Q: The target is a nucleotide-binding domain-containing protein from Alphaproteobacteria, possibly just one domain of it.

Target sequence: MHQPTVLRSLHLQSPTWQNAEHVSRNVQVFAEYCSSQYSITRHRISSGEALPPRGGLWFDVRVNKFQTVPNDCYVRWRITNTGAVAMALNKGCGGFEKPIDAYRRWESLEYRGVHMAEAFIIRKADNRLVGFSDPFYVVIQ

Starting nanobody, numbered sequentially like the target: QVQLVESGGGLVQAGGSLRLSCAASGSIADAKVAGWYRQAPGKQRELVAAIIDRVGIVYADSVKGRFTLSRDNAKNTVYLQMNSLKPEDTAVYYCNVLLERDYWGQGTQVTVSS

A: All structures and outcomes here are computed predictions, not laboratory measurements.

Q: The first mutant changes the binder's Ala50 to Val in CDR2 and Leu99 to Pro in CDR3. The old residues only graze the target's Val114 and Leu12, respectively. What happens?

A: Computed binding holds about level, and the starting design stays. Val50 still only grazes Val114, and Pro99 has no steady contact. In the binder's framework, Tyr37 loses a hydrogen bond to the target's Thr82 and Leu47 leaves Val114, at no evident net cost.

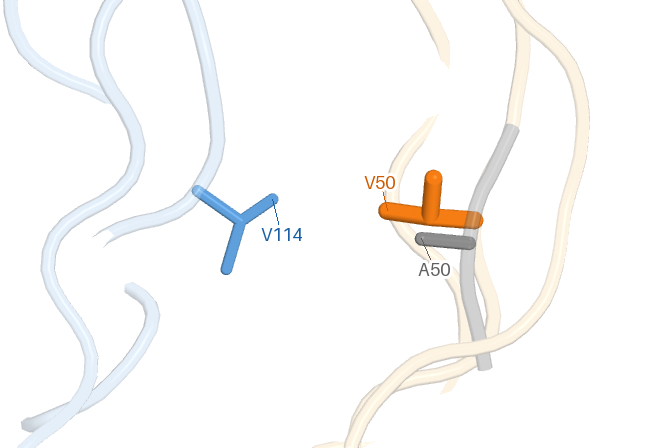
Ala50 to Val beside the target's Val114, with the old side chain gray, the new one orange and target residues blue. Only one of the repeated predictions is pictured each time, with dashes for its possible hydrogen bonds; the description keeps to bonds found in a majority of the models.

Q: What about Glu100 to Ile, Arg101 to Gln and Tyr103 to Leu in CDR3? Arg101 packs against and hydrogen-bonds to the target's His11, while Glu100 brushes its Leu12 and Tyr103 its Ser9.

A: The predicted effect is neutral, so none is kept. Gln101 preserves both interactions with His11, suggesting that they need no positive charge. Ile100 forms a backbone hydrogen bond with Leu12, and Leu103 makes no lasting contact.

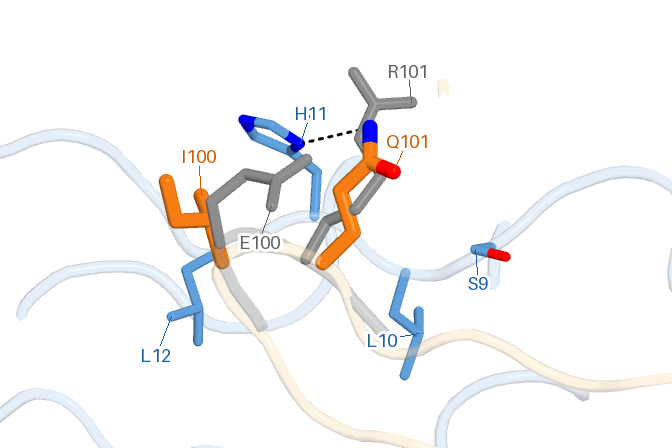
Arg101 to Gln and Glu100 to Ile near the target's Ser9, Leu10, His11 and Leu12.

Q: Lys32 in CDR1 lies against the target's Met116, Pro135 and Tyr137, and Arg54 in CDR2 forms a salt bridge with its Asp134. How do Lys32 to Gly and Arg54 to Asn fare?

A: They are expected to reduce affinity and are dropped. Gly32 only skims Tyr137, and Asn54 loses steady contact. Shortening both long side chains probably leaves this patch uncovered, though their shares of the loss are unknown.

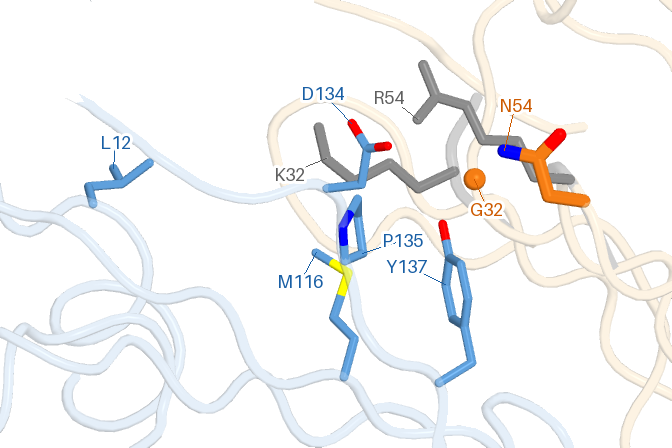
Lys32 to Gly and Arg54 to Asn, with the target's Met116, Asp134, Pro135 and Tyr137.

Q: And Val33 to Leu in CDR1 with Val55 to Tyr in CDR2? Val33 rests on the target's Val114 and Tyr137, and Val55 on its Gly48.

A: Computed binding goes down sharply, and the pair is discarded. No reliable binding arrangement emerges. The larger side chains may crowd the interface, but there are no dependable contacts to confirm that.

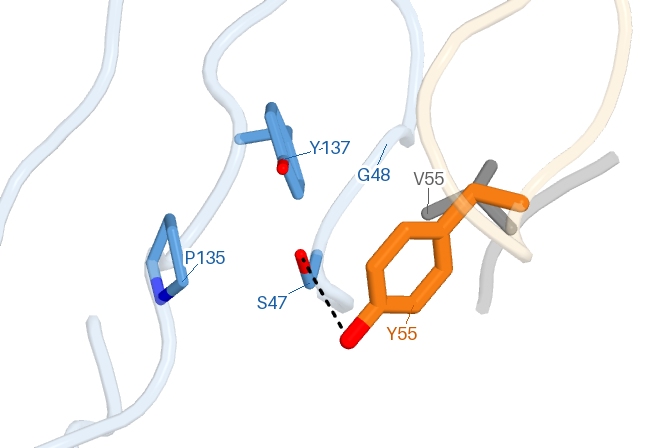
Val55 to Tyr near the target's Ser47, Gly48, Pro135 and Tyr137.

Q: Asp53 in CDR2 makes only glancing contact with the target's Tyr137. What does Asp53 to Glu do?

A: The predicted effect is positive, making this the best design so far. Glu53 hydrogen-bonds to Tyr137 and packs against it. The charge is unchanged, so the likely benefit is reach from the extra methylene group. The binder's Glu100 also gains a backbone hydrogen bond with the target's Leu12.

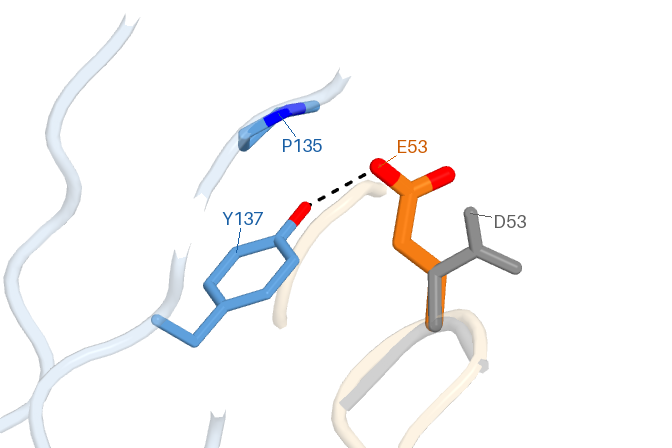
Asp53 to Glu beside the target's Pro135 and Tyr137.

Q: With Glu53 in place, what about Lys32 to Tyr and Val55 to Ile? Lys32 now contacts the target's Met116 and Tyr137, and Val55 its Gly48.

A: Expected affinity is about the same, and neither is adopted. Tyr32 keeps the lysine's partners and adds the target's Pro135, while Ile55 extends to its Ser47 and Tyr137. The binder's Asp102 loses a backbone hydrogen bond with the target's Leu10, which may offset the added packing.

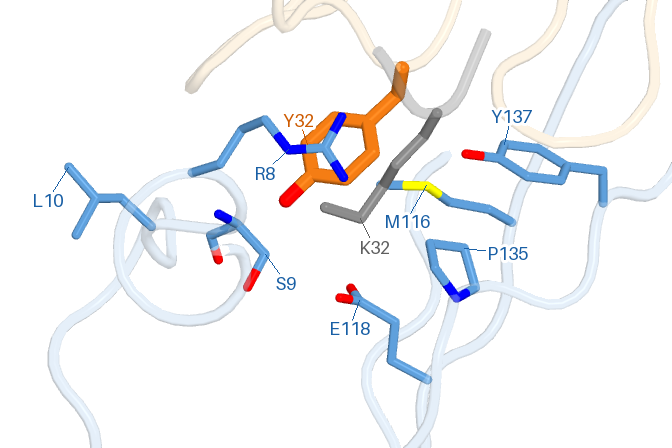
Lys32 to Tyr among target residues including Met116, Glu118, Pro135 and Tyr137.

Q: Another mutant pairs Val33 to Ile with Arg54 to Phe. Val33 touches the target's Val114 and Tyr137, while Arg54 bonds to its Asp134 and the backbone of Pro135. What is predicted?

A: Computed binding hardly moves, so the best design so far stands. Ile33 keeps the valine's partners. Phe54 packs on Asp134 without either polar bond, hinting that a large side chain can serve here without a salt bridge.

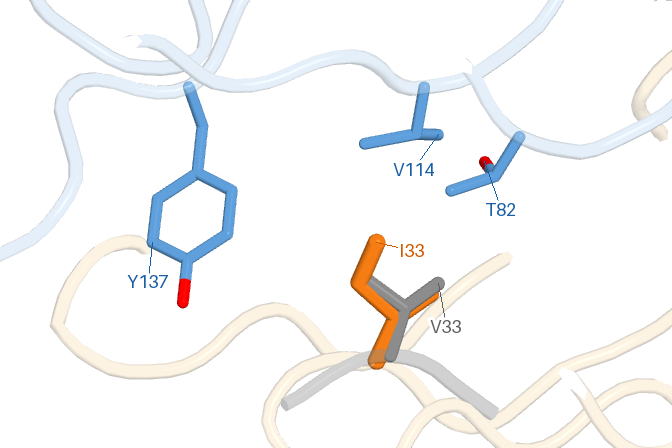
Val33 to Ile with the target's Thr82, Val114 and Tyr137.

Q: Asp102 in CDR3 sits against the target's Ser9 and Thr82 and shares a backbone hydrogen bond with its Leu10. What follows from Asp102 to Gly?

A: The predicted effect is neutral, and Asp102 stays. Gly102 retains only a faint contact with Leu10, so the aspartate's interactions apparently add little overall.

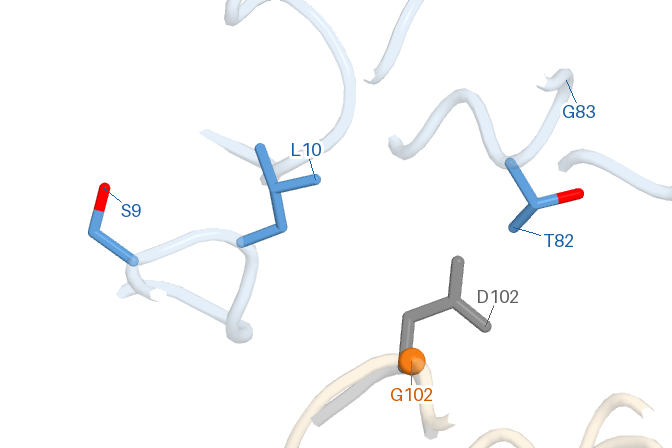
Asp102 to Gly near the target's Ser9, Leu10, Thr82 and Gly83.

Q: What about Val55 to Thr, where the valine packs against the target's Gly48?

A: It is expected to reduce affinity and is set aside. Thr55 still touches Gly48, but the binder's Glu100 loses its backbone bond with the target's Leu12. Threonine has valine's shape with a hydroxyl replacing a methyl, so this spot probably prefers a nonpolar group.

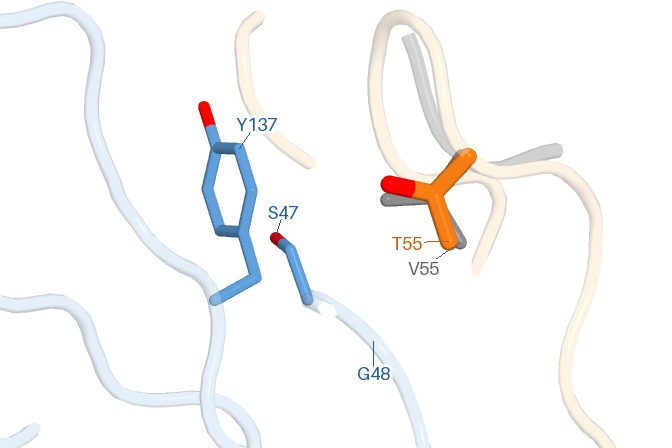
Val55 to Thr beside the target's Ser47, Gly48 and Tyr137.

Q: Ile52 in CDR2 packs on the target's Val114 and Tyr137, and Arg54 bonds to its Asp134 and Pro135. How do Ile52 to Trp and Arg54 to Val turn out?

A: The predicted effect is strongly negative, and both are rejected. The nanobody has no credible placement on the target. Tryptophan may be too bulky and valine too short, but their effects cannot be separated.

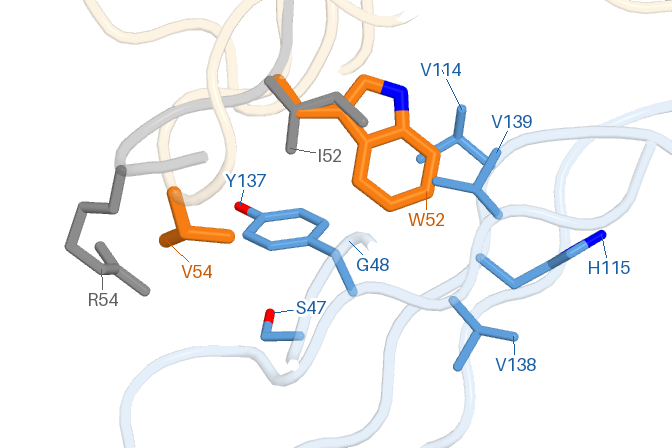
Ile52 to Trp and Arg54 to Val, overlaid on the earlier design's pose, near the target's Gly48, Val114, Tyr137 and Val139.

Q: And Arg101 to Leu? The arginine now packs against and hydrogen-bonds to the target's Ser9 and His11.

A: Computed binding is essentially unchanged, and Arg101 remains. Leu101 only brushes the target's Arg8, Ser9 and Leu10, and the binder's Glu100 and Asp102 lose their backbone bonds to this stretch. The contacts don't explain why that costs so little.

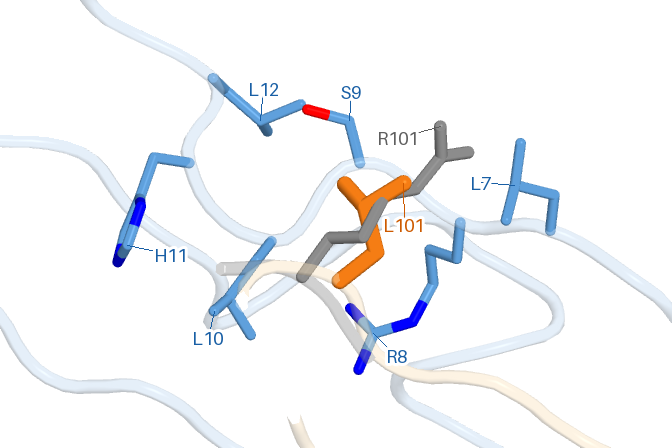
Arg101 to Leu along the target's Leu7 through Leu12.

Q: What happens with Arg54 to Gly and Val58 to Ile in CDR2? Arg54 holds the target's Asp134 and Pro135, while Val58 lightly touches its Gly48 and Val139.

A: Computed binding goes down, so neither is retained. Ile58 packs on Val139, but Gly54 has no stable contact, and the binder's Glu53 stops packing on the target's Tyr137. Losing the long side chain plausibly loosens this loop, although the mutant doesn't isolate that change.

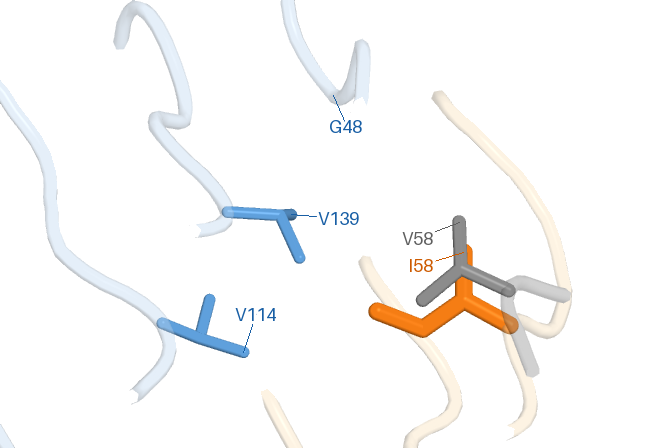
Val58 to Ile with the target's Gly48, Val114 and Val139.

Q: How about Ile52 to Gly with Leu98 to Tyr? Ile52 covers the target's Val114 and Tyr137, and Leu98 in CDR3 meets its Met116.

A: Together they are expected to reduce affinity greatly and are abandoned. No trustworthy complex is predicted. Glycine removes a hydrophobic contact and tyrosine adds bulk at another, so either could be responsible.

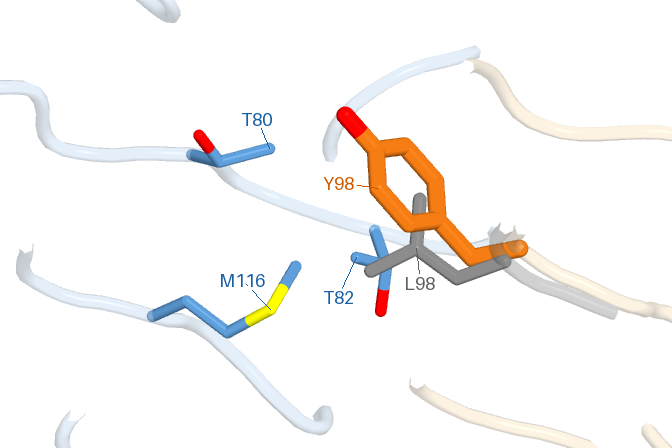
Leu98 to Tyr near the target's Thr80, Thr82 and Met116.

Q: Lys32 contacts the target's Met116 and Tyr137, and Asp102 its Ser9, Leu10 and Thr82. What do Lys32 to Arg and Asp102 to Glu do?

A: Computed binding goes up, and both join Glu53 in the best design so far. Arg32 packs on Met116 alone. Glu102 keeps Thr82 and hydrogen-bonds to the backbone of the target's Gly83, while the binder's Leu98 also reaches Thr82. Both mutations preserve charge, so better reach may be the reason, but neither earns the credit alone.

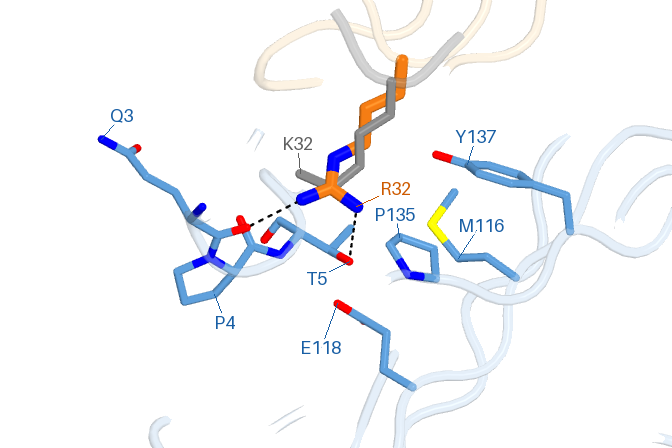
Lys32 to Arg with target residues including Met116, Glu118, Pro135 and Tyr137.

Q: On that design, Val33 touches the target's Val114, and Val55 its Gly48 and Tyr137. What about Val33 to Ala and Val55 to Leu?

A: The predicted effect is large and negative, so both valines stay. Ala33 loses steady contact, and Leu55 touches the target's Ser47 and Tyr137 but leaves Gly48. Alanine may be too small, or leucine may branch in the wrong place.

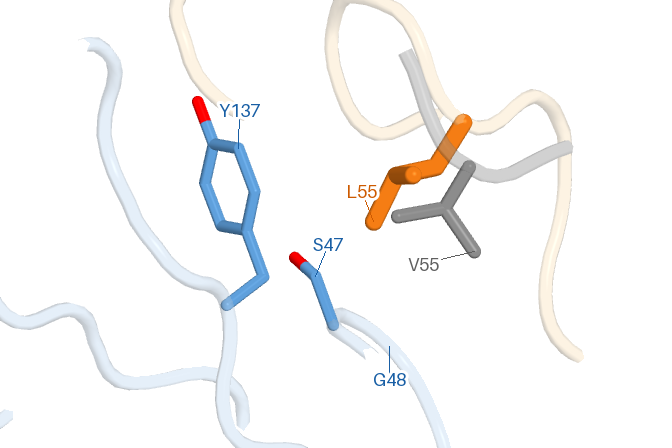
Val55 to Leu beside the target's Ser47, Gly48 and Tyr137.

Q: What of Asp30 to Asn, Val55 to Ile and Arg101 to Asn? Asp30 in CDR1 has no steady contact, Val55 rests on the target's Gly48 and Tyr137, and Arg101 now just skims its Leu7 and Arg8.

A: The combination is expected to enhance affinity and becomes the best design so far. Asn30 still has no steady partner. Ile55 adds the target's Ser47, while Asn101 packs on its Leu7 and Ser9 and hydrogen-bonds to the Leu10 backbone. The binder's framework gains hydrogen bonds from Gln3 and Leu4 to the target's Thr5, and Tyr59 bonds to the target's Gln141.

A short, neutral residue may settle beside Arg8 more easily than another arginine does. Still, no mutation is isolated, and Ile55 brought no net gain when paired with Tyr32.

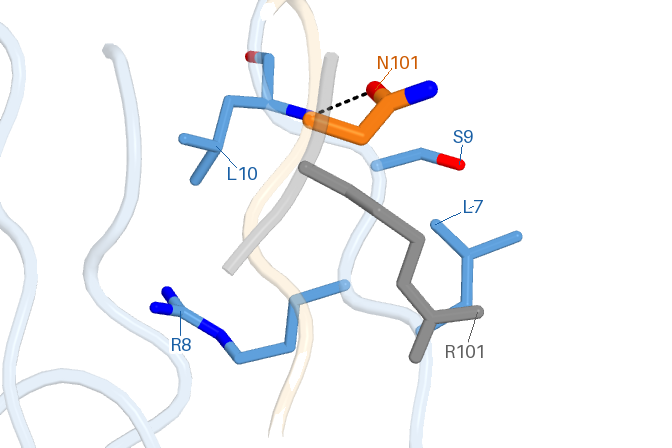
Arg101 to Asn along the target's Leu7, Arg8, Ser9 and Leu10.

Q: How do Ile52 to Leu, Asn101 to Ser and Glu102 to Ile compare? Ile52 contacts the target's Val114 and Tyr137, and Asn101 its Leu7, Ser9 and Leu10. Glu102 touches its Thr82 and Gly83 and now has a salt bridge and a backbone bond with its Arg8.

A: Computed binding goes down, and all are dropped. The binder shifts, and its Gln3 and Leu4 lose their bonds to the target's Thr5. Leu52 keeps the same partners, and Ser101 bonds to the target's His11. Ile102 gives up Arg8, makes backbone bonds to Ser9 and Leu10, and packs on the target's Thr82, Met87 and Cys93. These contacts apparently fail to make up for those lost.

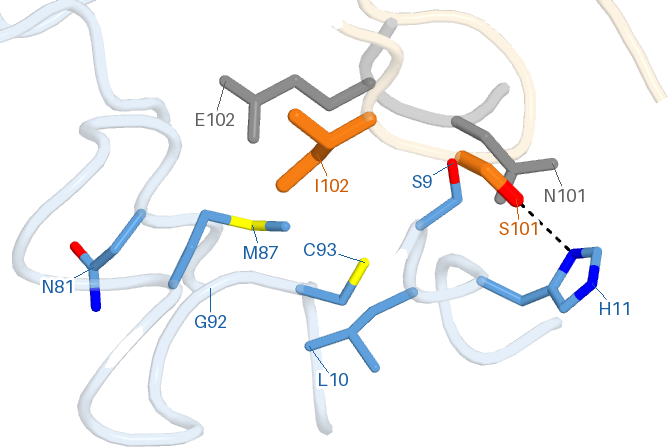
Glu102 to Ile and Asn101 to Ser near the target's Ser9, Leu10, His11, Met87 and Cys93.

Q: And Ile52 to Leu alone, at that same contact with the target's Val114 and Tyr137?

A: The predicted effect is negative, so Ile52 stays. Leu52 touches both residues, and the binder's Arg32 and Val33 gain contacts with Tyr137. However, Glu53 loses its hydrogen bond and packing there, and Gln3 loses its bond to the target's Thr5. Isoleucine's branching probably helps position neighboring Glu53. This mutation could also account for the previous mutant's decline.

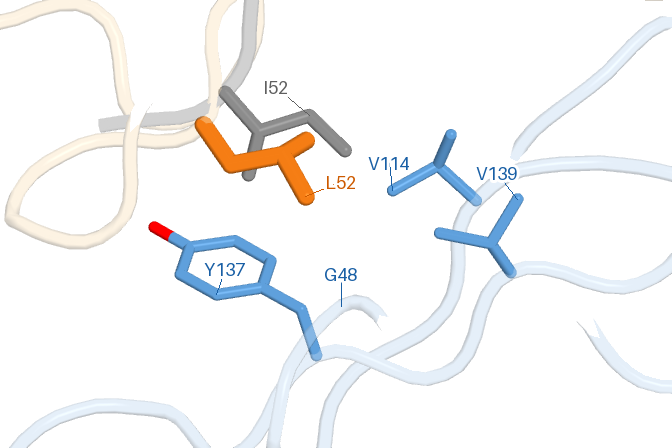
Ile52 to Leu with the target's Gly48, Val114, Tyr137 and Val139.

Q: Which design is best overall?

A: The one carrying Asp30 to Asn, Lys32 to Arg, Asp53 to Glu, Val55 to Ile, Arg101 to Asn and Asp102 to Glu. Its computed binding is far above the start's, and its interface is confidently predicted.

Final sequence: QVQLVESGGGLVQAGGSLRLSCAASGSIANARVAGWYRQAPGKQRELVAAIIERIGIVYADSVKGRFTLSRDNAKNTVYLQMNSLKPEDTAVYYCNVLLENEYWGQGTQVTVSS

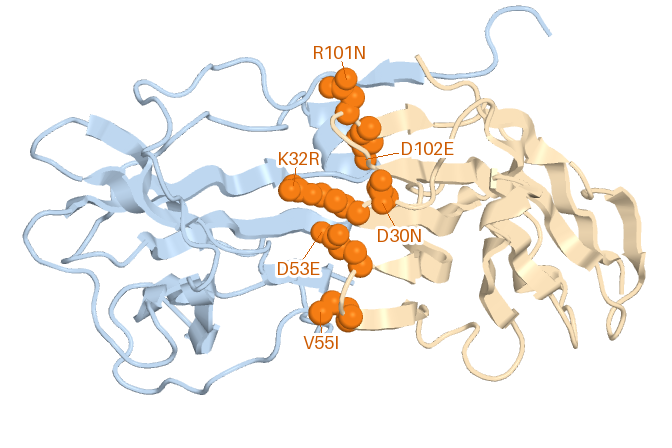
The whole final complex, with the target pale blue, the binder pale orange and side chains that differ from the start as orange spheres.

Q: What does this target want from a binder?

A: The predictions favor a close fit around the target's Val114 and Tyr137: isoleucine at binder position 52, glutamate at 53, and nonpolar, beta-branched valine or isoleucine at 33 and 55. Position 54 appears to need a large side chain, with arginine pairing with the target's Asp134. The binder's Arg32 and Leu98 cover the target's Met116, and Arg32 forms a salt bridge with its Glu118 despite lying near its like-charged Arg78.

Along the target's N-terminal stretch, the favored design uses Asn101, Glu102 paired with the target's Arg8, and framework hydrogen bonds from Gln3, Leu4 and Trp104. Positions 101 and 102 tolerated other residues in earlier designs.

The clearest changes to avoid, both predicted to weaken binding on their own, are leucine at 52 and threonine at 55. Shrinking 32 or 54, drastically resizing 52, or leaving valine and isoleucine at 33 or 55 for other shapes also looks unfavorable, though that evidence comes from combined mutations.